The starting design is a 63-residue minibinder that lays its second helix across a set of β-strands in the target, an MmpS family membrane protein from Chitinophaga. Every structure here is a model, and every gain, loss or tie is a computational estimate rather than a measurement.

Starting binder: DDEEEEALIALLKKFYQNLVEIAELMKNGGRREEYEEEYLKTQINYNIAINILRRRRREKEKQ

Target: MKLSQKLLLLSTLLLALFFTACKGKKDDPAPSGHKVKFKAIATAGSKITNTQFGASGGEVTSASNLNVTTWESPEVTYPGNVVSVYLGVGGDGKDANAVLKAQIYVDGVLKKESVTTGTVFIANVIYTF

The two are predicted to dock like this:
């Protein structure tokens, strides 16, 4: 009874591992991909008016005529062969001390940030994988 | 204001000049990762600055 029970338990455990691995592969987008979110945060009273983002050599996603103090992109999954991603942010600071932060998150972790100050916001940030 | 617009125009000229210089460095010195990254950064800055300038000019014309 003891040896045959161990073989049955081992077989059940292997099936559970196999089942989990198969399900993950079928349900997930490309496992080598990068989940990226772009964010911009400005001092209250300032406005973010323009953003552009994308992968190097890829299509640019742009927004204009914004009037927000914080902005974020949808989460984008980039293929594993993508070398780098970028964000450009433009806007108006409320005064000379106004701050703009431009941020790149990869898989929920802040990887790169650029900080600028003043009444004219021009910021970029590039993250290389 | 007019002072900020003059500063923005000066930045645009600087960014354009930098793009020309980086392109020459890559042509003459071969391609290196830091040159390509600096070119991309300068392109992003140029695009953002021109959009800010165009927007601010449109806003002034509505006055």
């Amino acid at each position: 009874m003891k040896l045959s029970q161990k073989l049955l338990l081992l077989s059940t455990l292997l099936l559970a591992l196999f089942f989990t691995a198969c399900k993950g592969k079928k349900d997930d987008p490309a496992p080598s991909g990068h989940k990226v979110k772009f964010k911009a945060i400005a001092t209250a009273g300032s406005k973010i008016t323009n953003t552009q983002f994308g992968a190097s050599g890829g299509e640019v996603t742009s927004a204009s005529n914004l009037n927000v103090t914080t902005w974020e992109s949808p989460e984008v999954t980039y293929p594993g062969n993508v070398v780098s991603v970028y964000l450009g942010v433009g806007g108006d600071g409320k005064d000379a001390n106004a701050v703009l932060k431009a941020q790149i998150y990869v898989d929920g972790v802040l990887k790169k940030e650029s900080v600028t100050t003043g009444t004219v916001f021009i910021a970029n940030v590039i993250y290389t994988f | 204001d007019d002072e900020e617009e003059e500063a923005l125009i000066a930045l645009l000229k600087k960014f354009y000049q930098n793009l020309v210089e980086i392109a020459e460095l890559m042509k003459n010195g071969g391609r290196r990762e830091e040159y390509e990254e600096e070119y991309l950064k300068t392109q992003i800055n140029y695009n953002i600055a021109i959009n800010i300038l165009r927007r601010r000019r449109r806003e002034k014309e509505k006055q």

Along binder helix 2, Leu40, Lys41 and Ile44 cover the target patch formed by Tyr86, Asn124 and Ile126, and Asn45 hydrogen-bonds to target Asn124. Binder Ile48 and Ile52 lie over target Gly88 and Gly90, respectively. Further along, binder Arg55 and Arg56 form salt bridges with target Asp92, and Glu59 forms one with target Lys47. From helix 1, Glu4 hydrogen-bonds to target Thr119. All mutations are in the binder, and each mutant is built on and compared with the template, the best design up to that point.

In our computational screen, Leu40→Phe with Ile44→Leu is predicted to weaken binding. The partners stay the same: position 40 rests on target Tyr86 and Ile126, and position 44 on Tyr86 and Asn124. The contacts do not explain the loss, though a bulkier ring or a differently branched chain may fit less well.

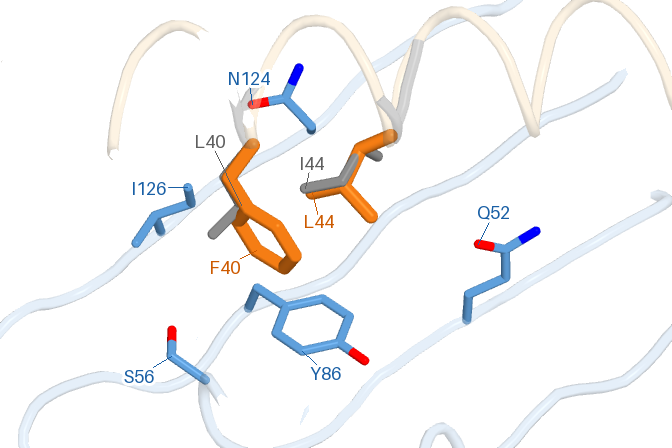
Leu40→Phe and Ile44→Leu near target Tyr86, Asn124 and Ile126, with old side chains in gray, new ones in orange and target residues in blue. These views use one predicted model apiece and draw its polar contacts as dashes; the description keeps to bonds found in a majority of the models.

Predicted affinity after Glu37→Gln, Ile44→Gln and Asn47→Asp stands below that of the template. Gln37 gains a hydrogen bond to target Thr128, and position 47 still only grazes target Gln52. Gln44 keeps target Tyr86 but loses Asn124, while binder Leu40 comes off target Ile126. The thinner packing probably outweighs the new bond.

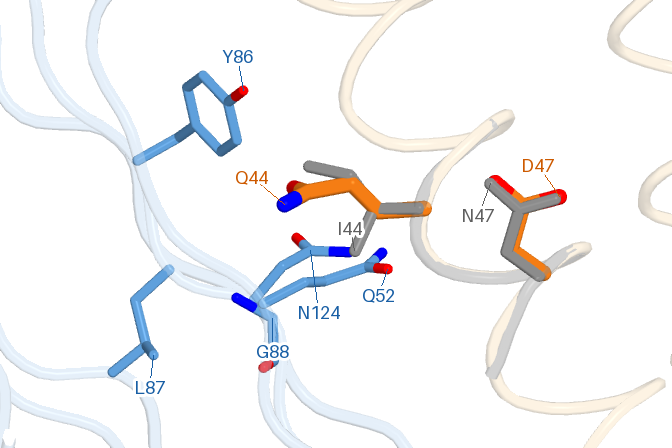
Ile44→Gln and Asn47→Asp beside target Gln52, Tyr86 and Asn124.

The helix 2 mutations Glu37→Leu, Asn51→Leu and Arg55→Asn are expected to weaken binding to the target greatly. Leu37 now packs against target Ile126, while Leu51 hardly reaches the surface. Asn55 hydrogen-bonds to target Asn50 but gives up the arginine's packing on Thr49 and salt bridge to Asp92. Binder Glu4 and Arg56 also lose their bonds to target Thr119, suggesting that this whole end loosens.

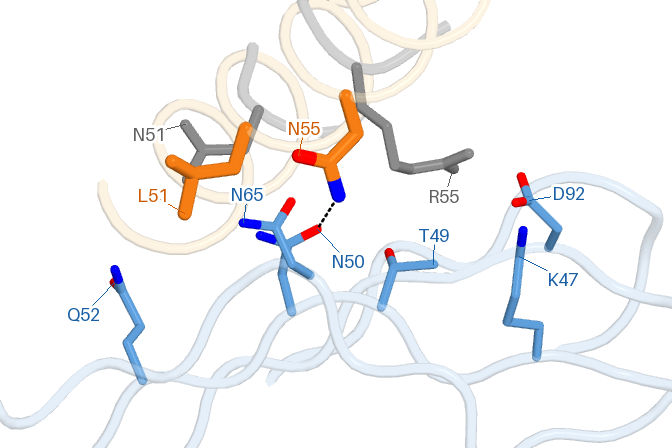
Arg55→Asn and Asn51→Leu among target Thr49, Asn50 and Asp92.

The screen predicts weaker binding for Glu4→Gln with Ile48→Met. Gln4 keeps the hydrogen bond to target Thr119. Met48 retains target Gln52, Val89 and Ile122 and reaches Asn50 and Gly90, but leaves Gly88. Glycine has no side chain, so a compact isoleucine may fill the space above it better than a flexible methionine, although the two mutations are not separated.

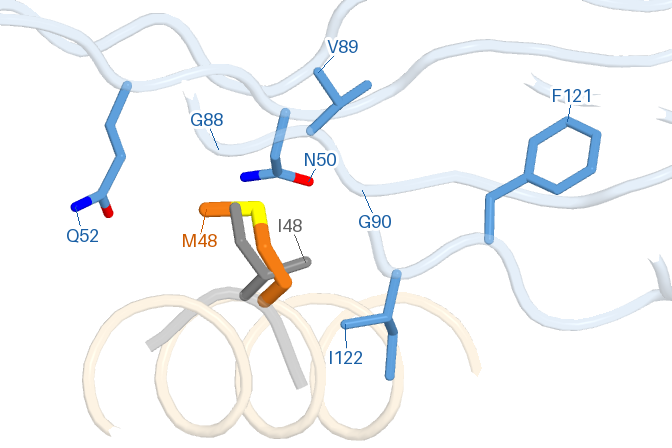
Ile48→Met over target Gln52, Gly88, Gly90 and Ile122.

With Ile44→Glu and Arg55→Tyr, computed affinity falls far below the template's. The mutant cannot be placed reliably on the target, so its contacts are unknown. Plausibly it suffers both from putting a charge where isoleucine covered target Tyr86 and from removing a salt bridge to target Asp92.

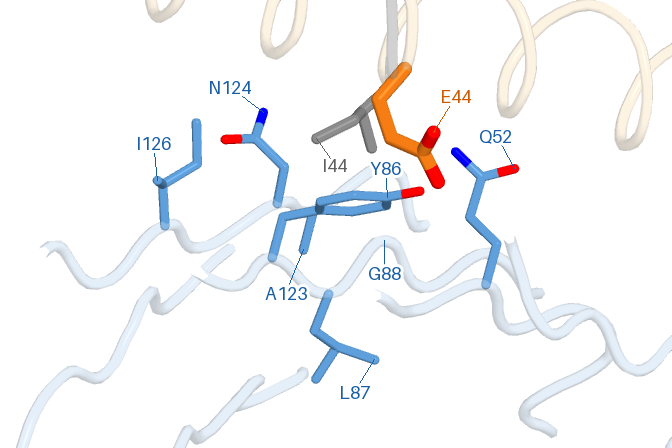
Ile44→Glu, overlaid on the earlier design's pose, near target Tyr86, Asn124 and Ile126.

Spanning both helices, Leu8→Ile, Leu40→Asp and Ile44→Met are expected to weaken binding sharply. Ile8 settles on target Val120, and Met44 extends its packing to target Gln52, Leu87 and Gly88. Asp40, however, makes no lasting contact where leucine covered target Tyr86 and Ile126. A carboxylate is a poor partner for those hydrophobic side chains and is the likeliest cause.

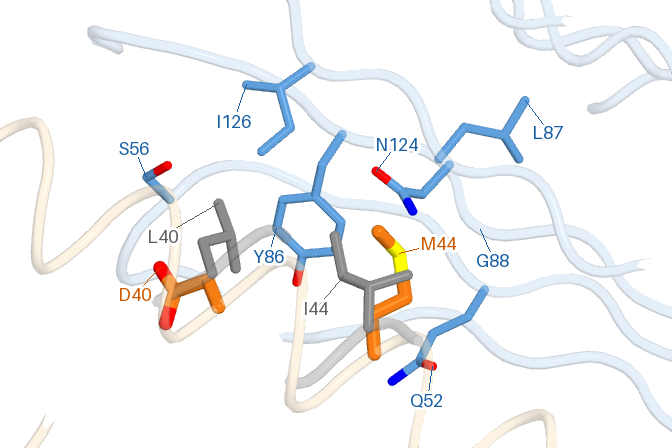
Ile44→Met and Leu40→Asp near target Gln52, Tyr86 and Ile126.

Our screen predicts that Leu40→Thr with Ile44→Thr leaves binding about unchanged. Thr40 holds target Tyr86 and Ile126, while Thr44 keeps Tyr86 and trades Asn124 for Gln52. Binder Glu37 gains packing on target Ile126, and the backbone of binder Lys41 bonds to target Asn124. Threonine is small, uncharged and β-branched like isoleucine, which may let the helix sit close enough to compensate for lost bulk. The template stays.

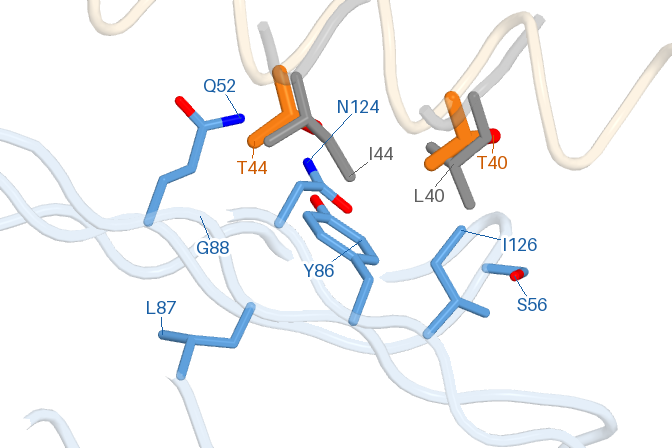
Leu40→Thr and Ile44→Thr against target Gln52, Tyr86 and Ile126.

Modelled affinity after Lys41→Ser and Asn45→Asp stands above that of the template. Lysine packed against target Asn124 and Ile126, whereas Ser41 hydrogen-bonds to Asn124 through both backbone and side chain. Asp45 keeps the asparagine's bond to Asn124 and its packing on target Ile122, which binder Ile52 now reaches too. Short polar groups seem well matched to the Asn124 amide, though the credit belongs to the pair. Both mutations enter the template.

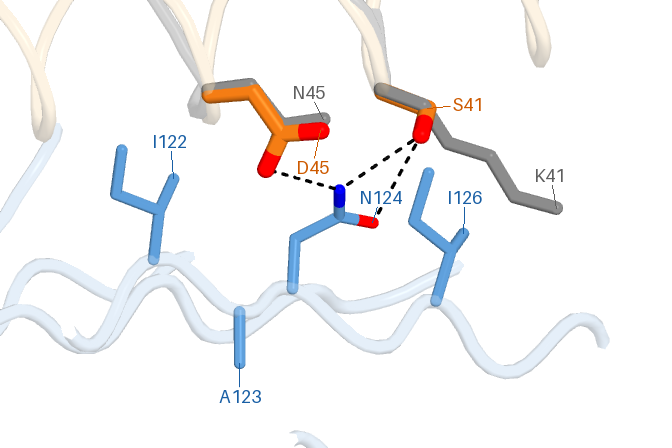
Lys41→Ser and Asn45→Asp around target Ile122, Asn124 and Ile126.

Late in helix 2, Ile52→Leu and Arg54→Ala are expected to leave binding much as it is. Leu52 keeps target Gly90 and Ile122 but releases Val120, which binder Glu4 picks up. Arg54 only brushed target Leu8, so alanine sacrifices little. Neither mutation is kept.

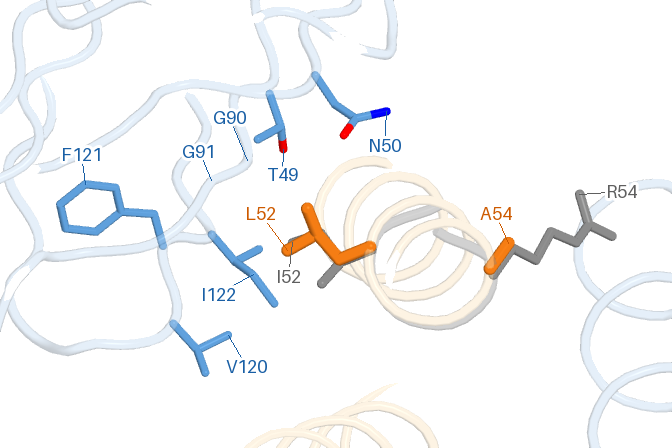
Ile52→Leu and Arg54→Ala with target Gly90, Val120 and Ile122.

In the screen, Ile9→Tyr with Leu53→Val is predicted to weaken binding. Position 9 has no steady target contact before or after, and Val53 loses only a glancing touch on target Ser4. The interface offers little explanation; the cost may lie within the binder, since valine favors a helix less than leucine does.

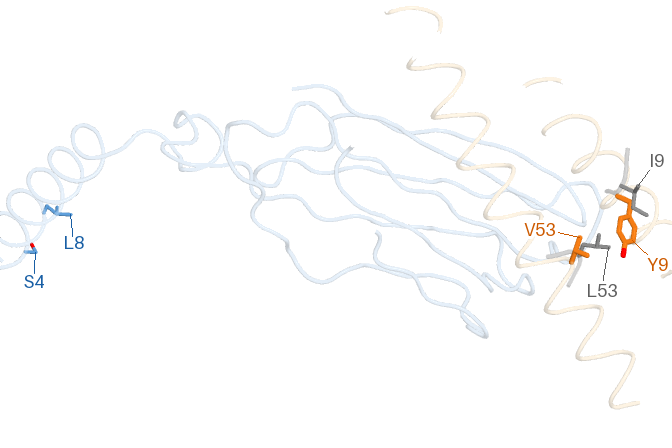
Ile9→Tyr and Leu53→Val, shown with target Ser4 and Leu8.

Asn51→Asp with Arg56→Tyr puts predicted affinity below the template's. Asp51 packs more closely on target Asn50, but the pose shifts. Arg56 had a salt bridge to target Asp92 and a hydrogen bond to the Thr119 backbone, while Tyr56 merely skims Asp92 and Val120. Losing those links with little in return may account for the drop.

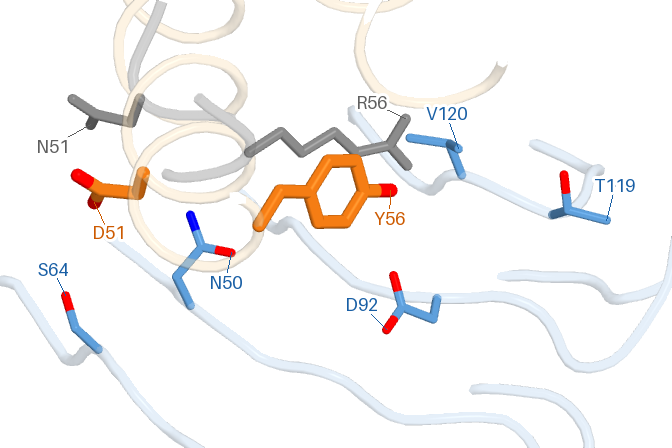
Arg56→Tyr and Asn51→Asp near target Asn50, Asp92 and Thr119.

Near the two ends of the binder, Glu4→Arg, Arg56→Tyr and Lys60→Arg are expected to strengthen binding to the target. Where glutamate simply bonded to target Thr119, Arg4 packs on Asp92 and Thr119 and hydrogen-bonds to the backbones of Gly93 and Thr119. Tyr56 this time packs against target Asp92 and hydrogen-bonds to it, and binder Leu8 settles on target Val120. Position 60 stays clear of the target. Arg4 appears to take over the backbone bonding that Arg56 supplied, which could explain why tyrosine fares differently here. All three mutations join the template.

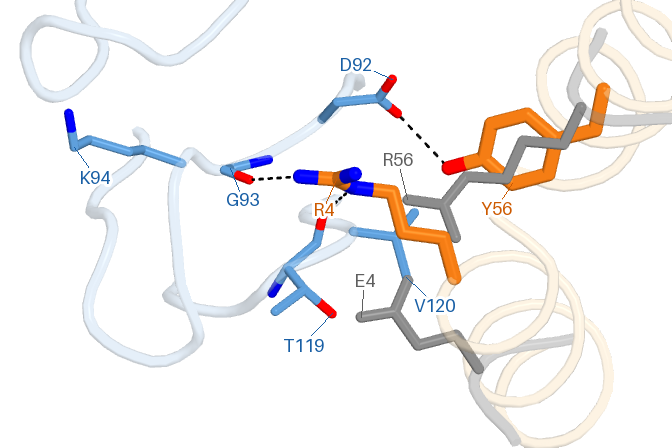
Glu4→Arg and Arg56→Tyr at target Asp92, Gly93 and Thr119.

The screen predicts much weaker binding for Leu12→Ile with Ile52→Arg. Position 12 remains off the interface. Arg52 abandons target Gly90, Val120 and Ile122 for a bond to the Gly91 backbone and a salt bridge to Asp92. Binder Arg4 also pairs with Asp92, but binder Arg55 loses its own bridge there. The new charge seems to compete for an occupied partner while giving up hydrophobic packing.

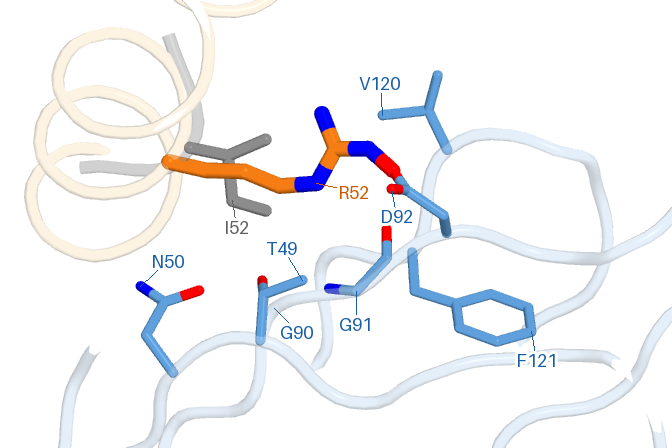
Ile52→Arg beside target Gly90, Gly91, Asp92 and Val120.

Computed affinity after Glu6→Lys and Ile52→Leu stands roughly level with that of the template. Position 6 does not engage the target with either charge. Leu52 again holds target Gly90 and Ile122, and binder Arg4 picks up the released Val120. Either branched hydrophobic residue appears to serve at 52, and the template is unchanged.

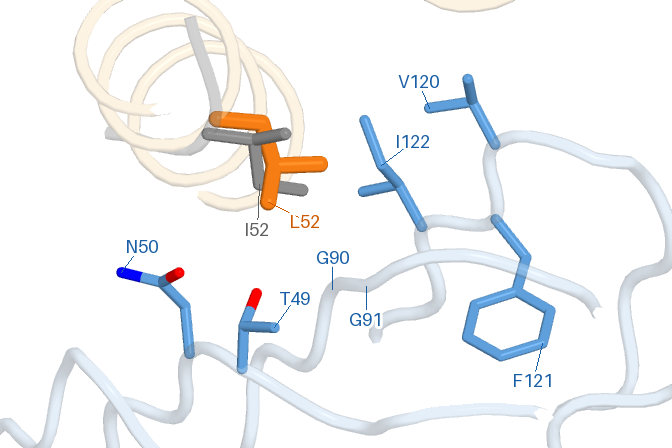
Ile52→Leu over target Gly90, Val120 and Ile122.

One in each helix, Ala7→Ser and Asp45→Thr are expected to weaken binding. Ser7 grazes target Val120 as alanine did, and Thr45 still packs on target Ile122 and bonds to Asn124. However, binder Ser41 loses its backbone bond to Asn124, and binder Ile52 leaves target Val120. Threonine may keep its own partners while seating the helix less well for its neighbors.

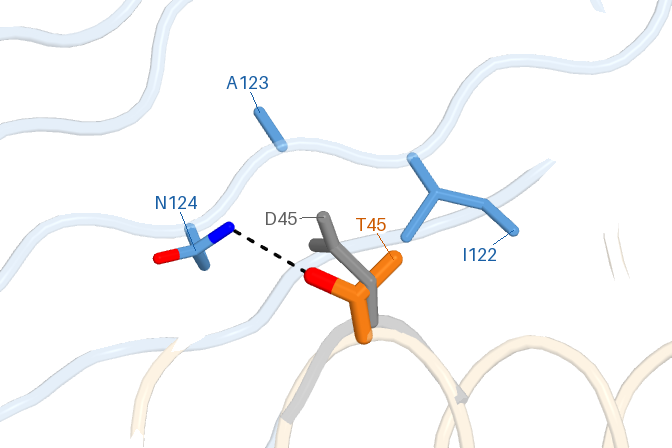
Asp45→Thr next to target Ile122, Ala123 and Asn124.

Our screen predicts essentially unchanged binding for Leu11→Tyr, Gly29→Thr and Glu36→Ala. Tyr11 packs on target Val120, which leucine only brushed, and positions 29 and 36 stay out of contact. The added packing at the rim brings no evident net benefit, and the mutant is not carried forward.

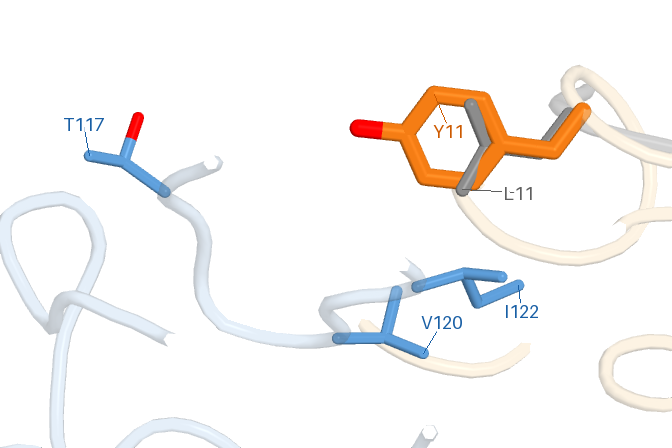
Leu11→Tyr near target Thr117, Val120 and Ile122.

Following Arg4→Ser and Asn51→Phe, modelled affinity sits below the template's. Ser4 loses all of the arginine's contacts with target Asp92, Gly93 and Thr119, presumably because it is too short. Phe51, for all its size, scarcely meets target Asn50 and Gln52. Binder Leu8 also leaves target Val120, and binder Ile48 leaves target Asn50 and Thr51.

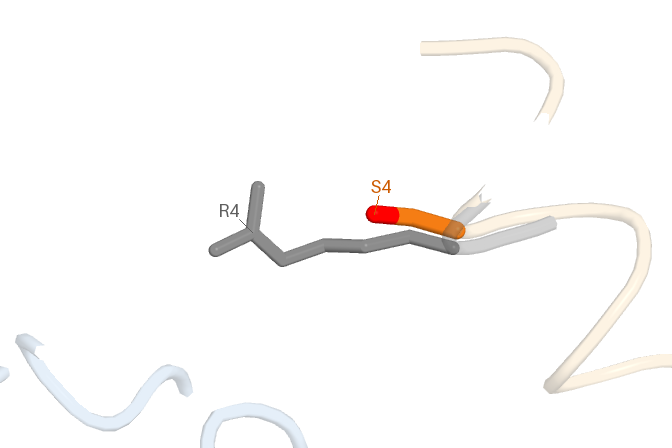
Arg4→Ser, with no target residue close enough to be drawn.

Across both helices, Arg4→Lys, Ala7→Asp and Asp45→Phe are expected to weaken binding severely. Lys4 keeps the charge and the packing on target Thr119 but not the backbone hydrogen bonds, and Asp7 loses its light touch on target Val120. Phe45 rests on target Ile122 but cannot hydrogen-bond to Asn124. Binder Ser41 loses its backbone bond there too, and binder Ile48 comes off target Gln52 and Val89. Disrupting both polar sites together may explain the size of the loss.

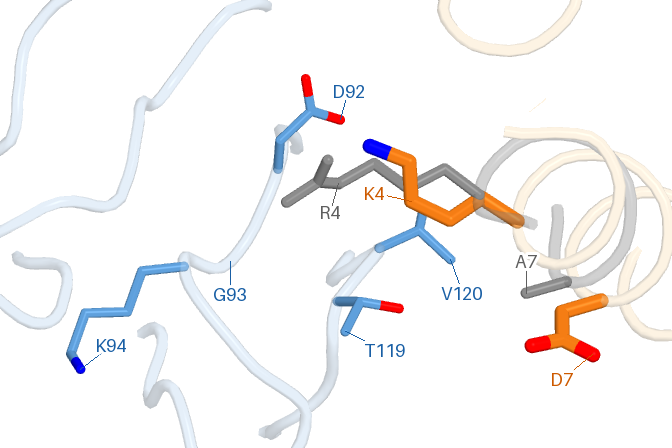
Arg4→Lys and Ala7→Asp near target Asp92, Gly93, Thr119 and Val120.

The best design overall carries Glu4→Arg, Lys41→Ser, Asn45→Asp, Arg56→Tyr and Lys60→Arg. It is predicted to bind better than the starting design, and its interface is modelled with confidence.

Final binder: DDEREEALIALLKKFYQNLVEIAELMKNGGRREEYEEEYLSTQIDYNIAINILRRYRREREKQ

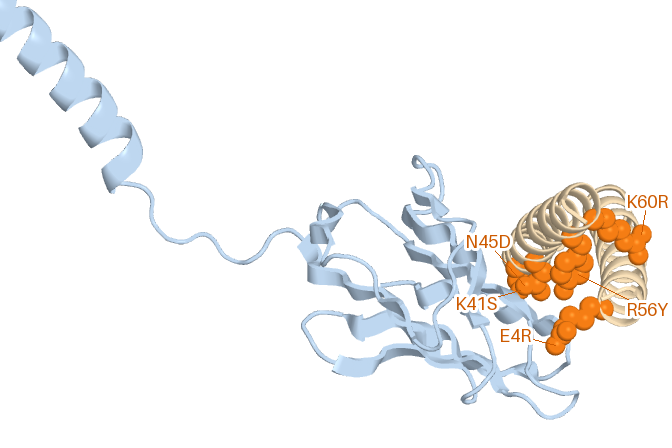
The final complex, with the target in pale blue, the binder in pale orange and the side chains that differ from the start as orange spheres.

For this target, the predictions favor a helix with compact, uncharged side chains along its middle and hydrogen-bonding groups on either side, though the evidence comes from combined mutations. Binder Ile48 and Ile52 cover the strand carrying target Gly88 and Gly90 and reach Ile122, with leucine also tolerated at 52. Binder Leu40 and Ile44 cover target Ile126 and Tyr86, where a pair of threonines does about as well. Target Asn124 is best served by short polar side chains, Ser41 and Asp45. At the other end, the models prefer a long hydrogen-bond donor, Arg4, against the backbones of target Gly93 and Thr119, with binder Arg55 pairing with target Asp92 and Tyr56 joining it when Arg4 is present.

The predictions argue against charges at binder positions 40, 44 and 52, a bulky ring at 45, and replacing Arg55 or Arg4. Longer, flexible side chains at 44 and 48 appear only in mutants predicted to bind less well, and extra contacts bring no computed gain in the mutants that also give up the established ones.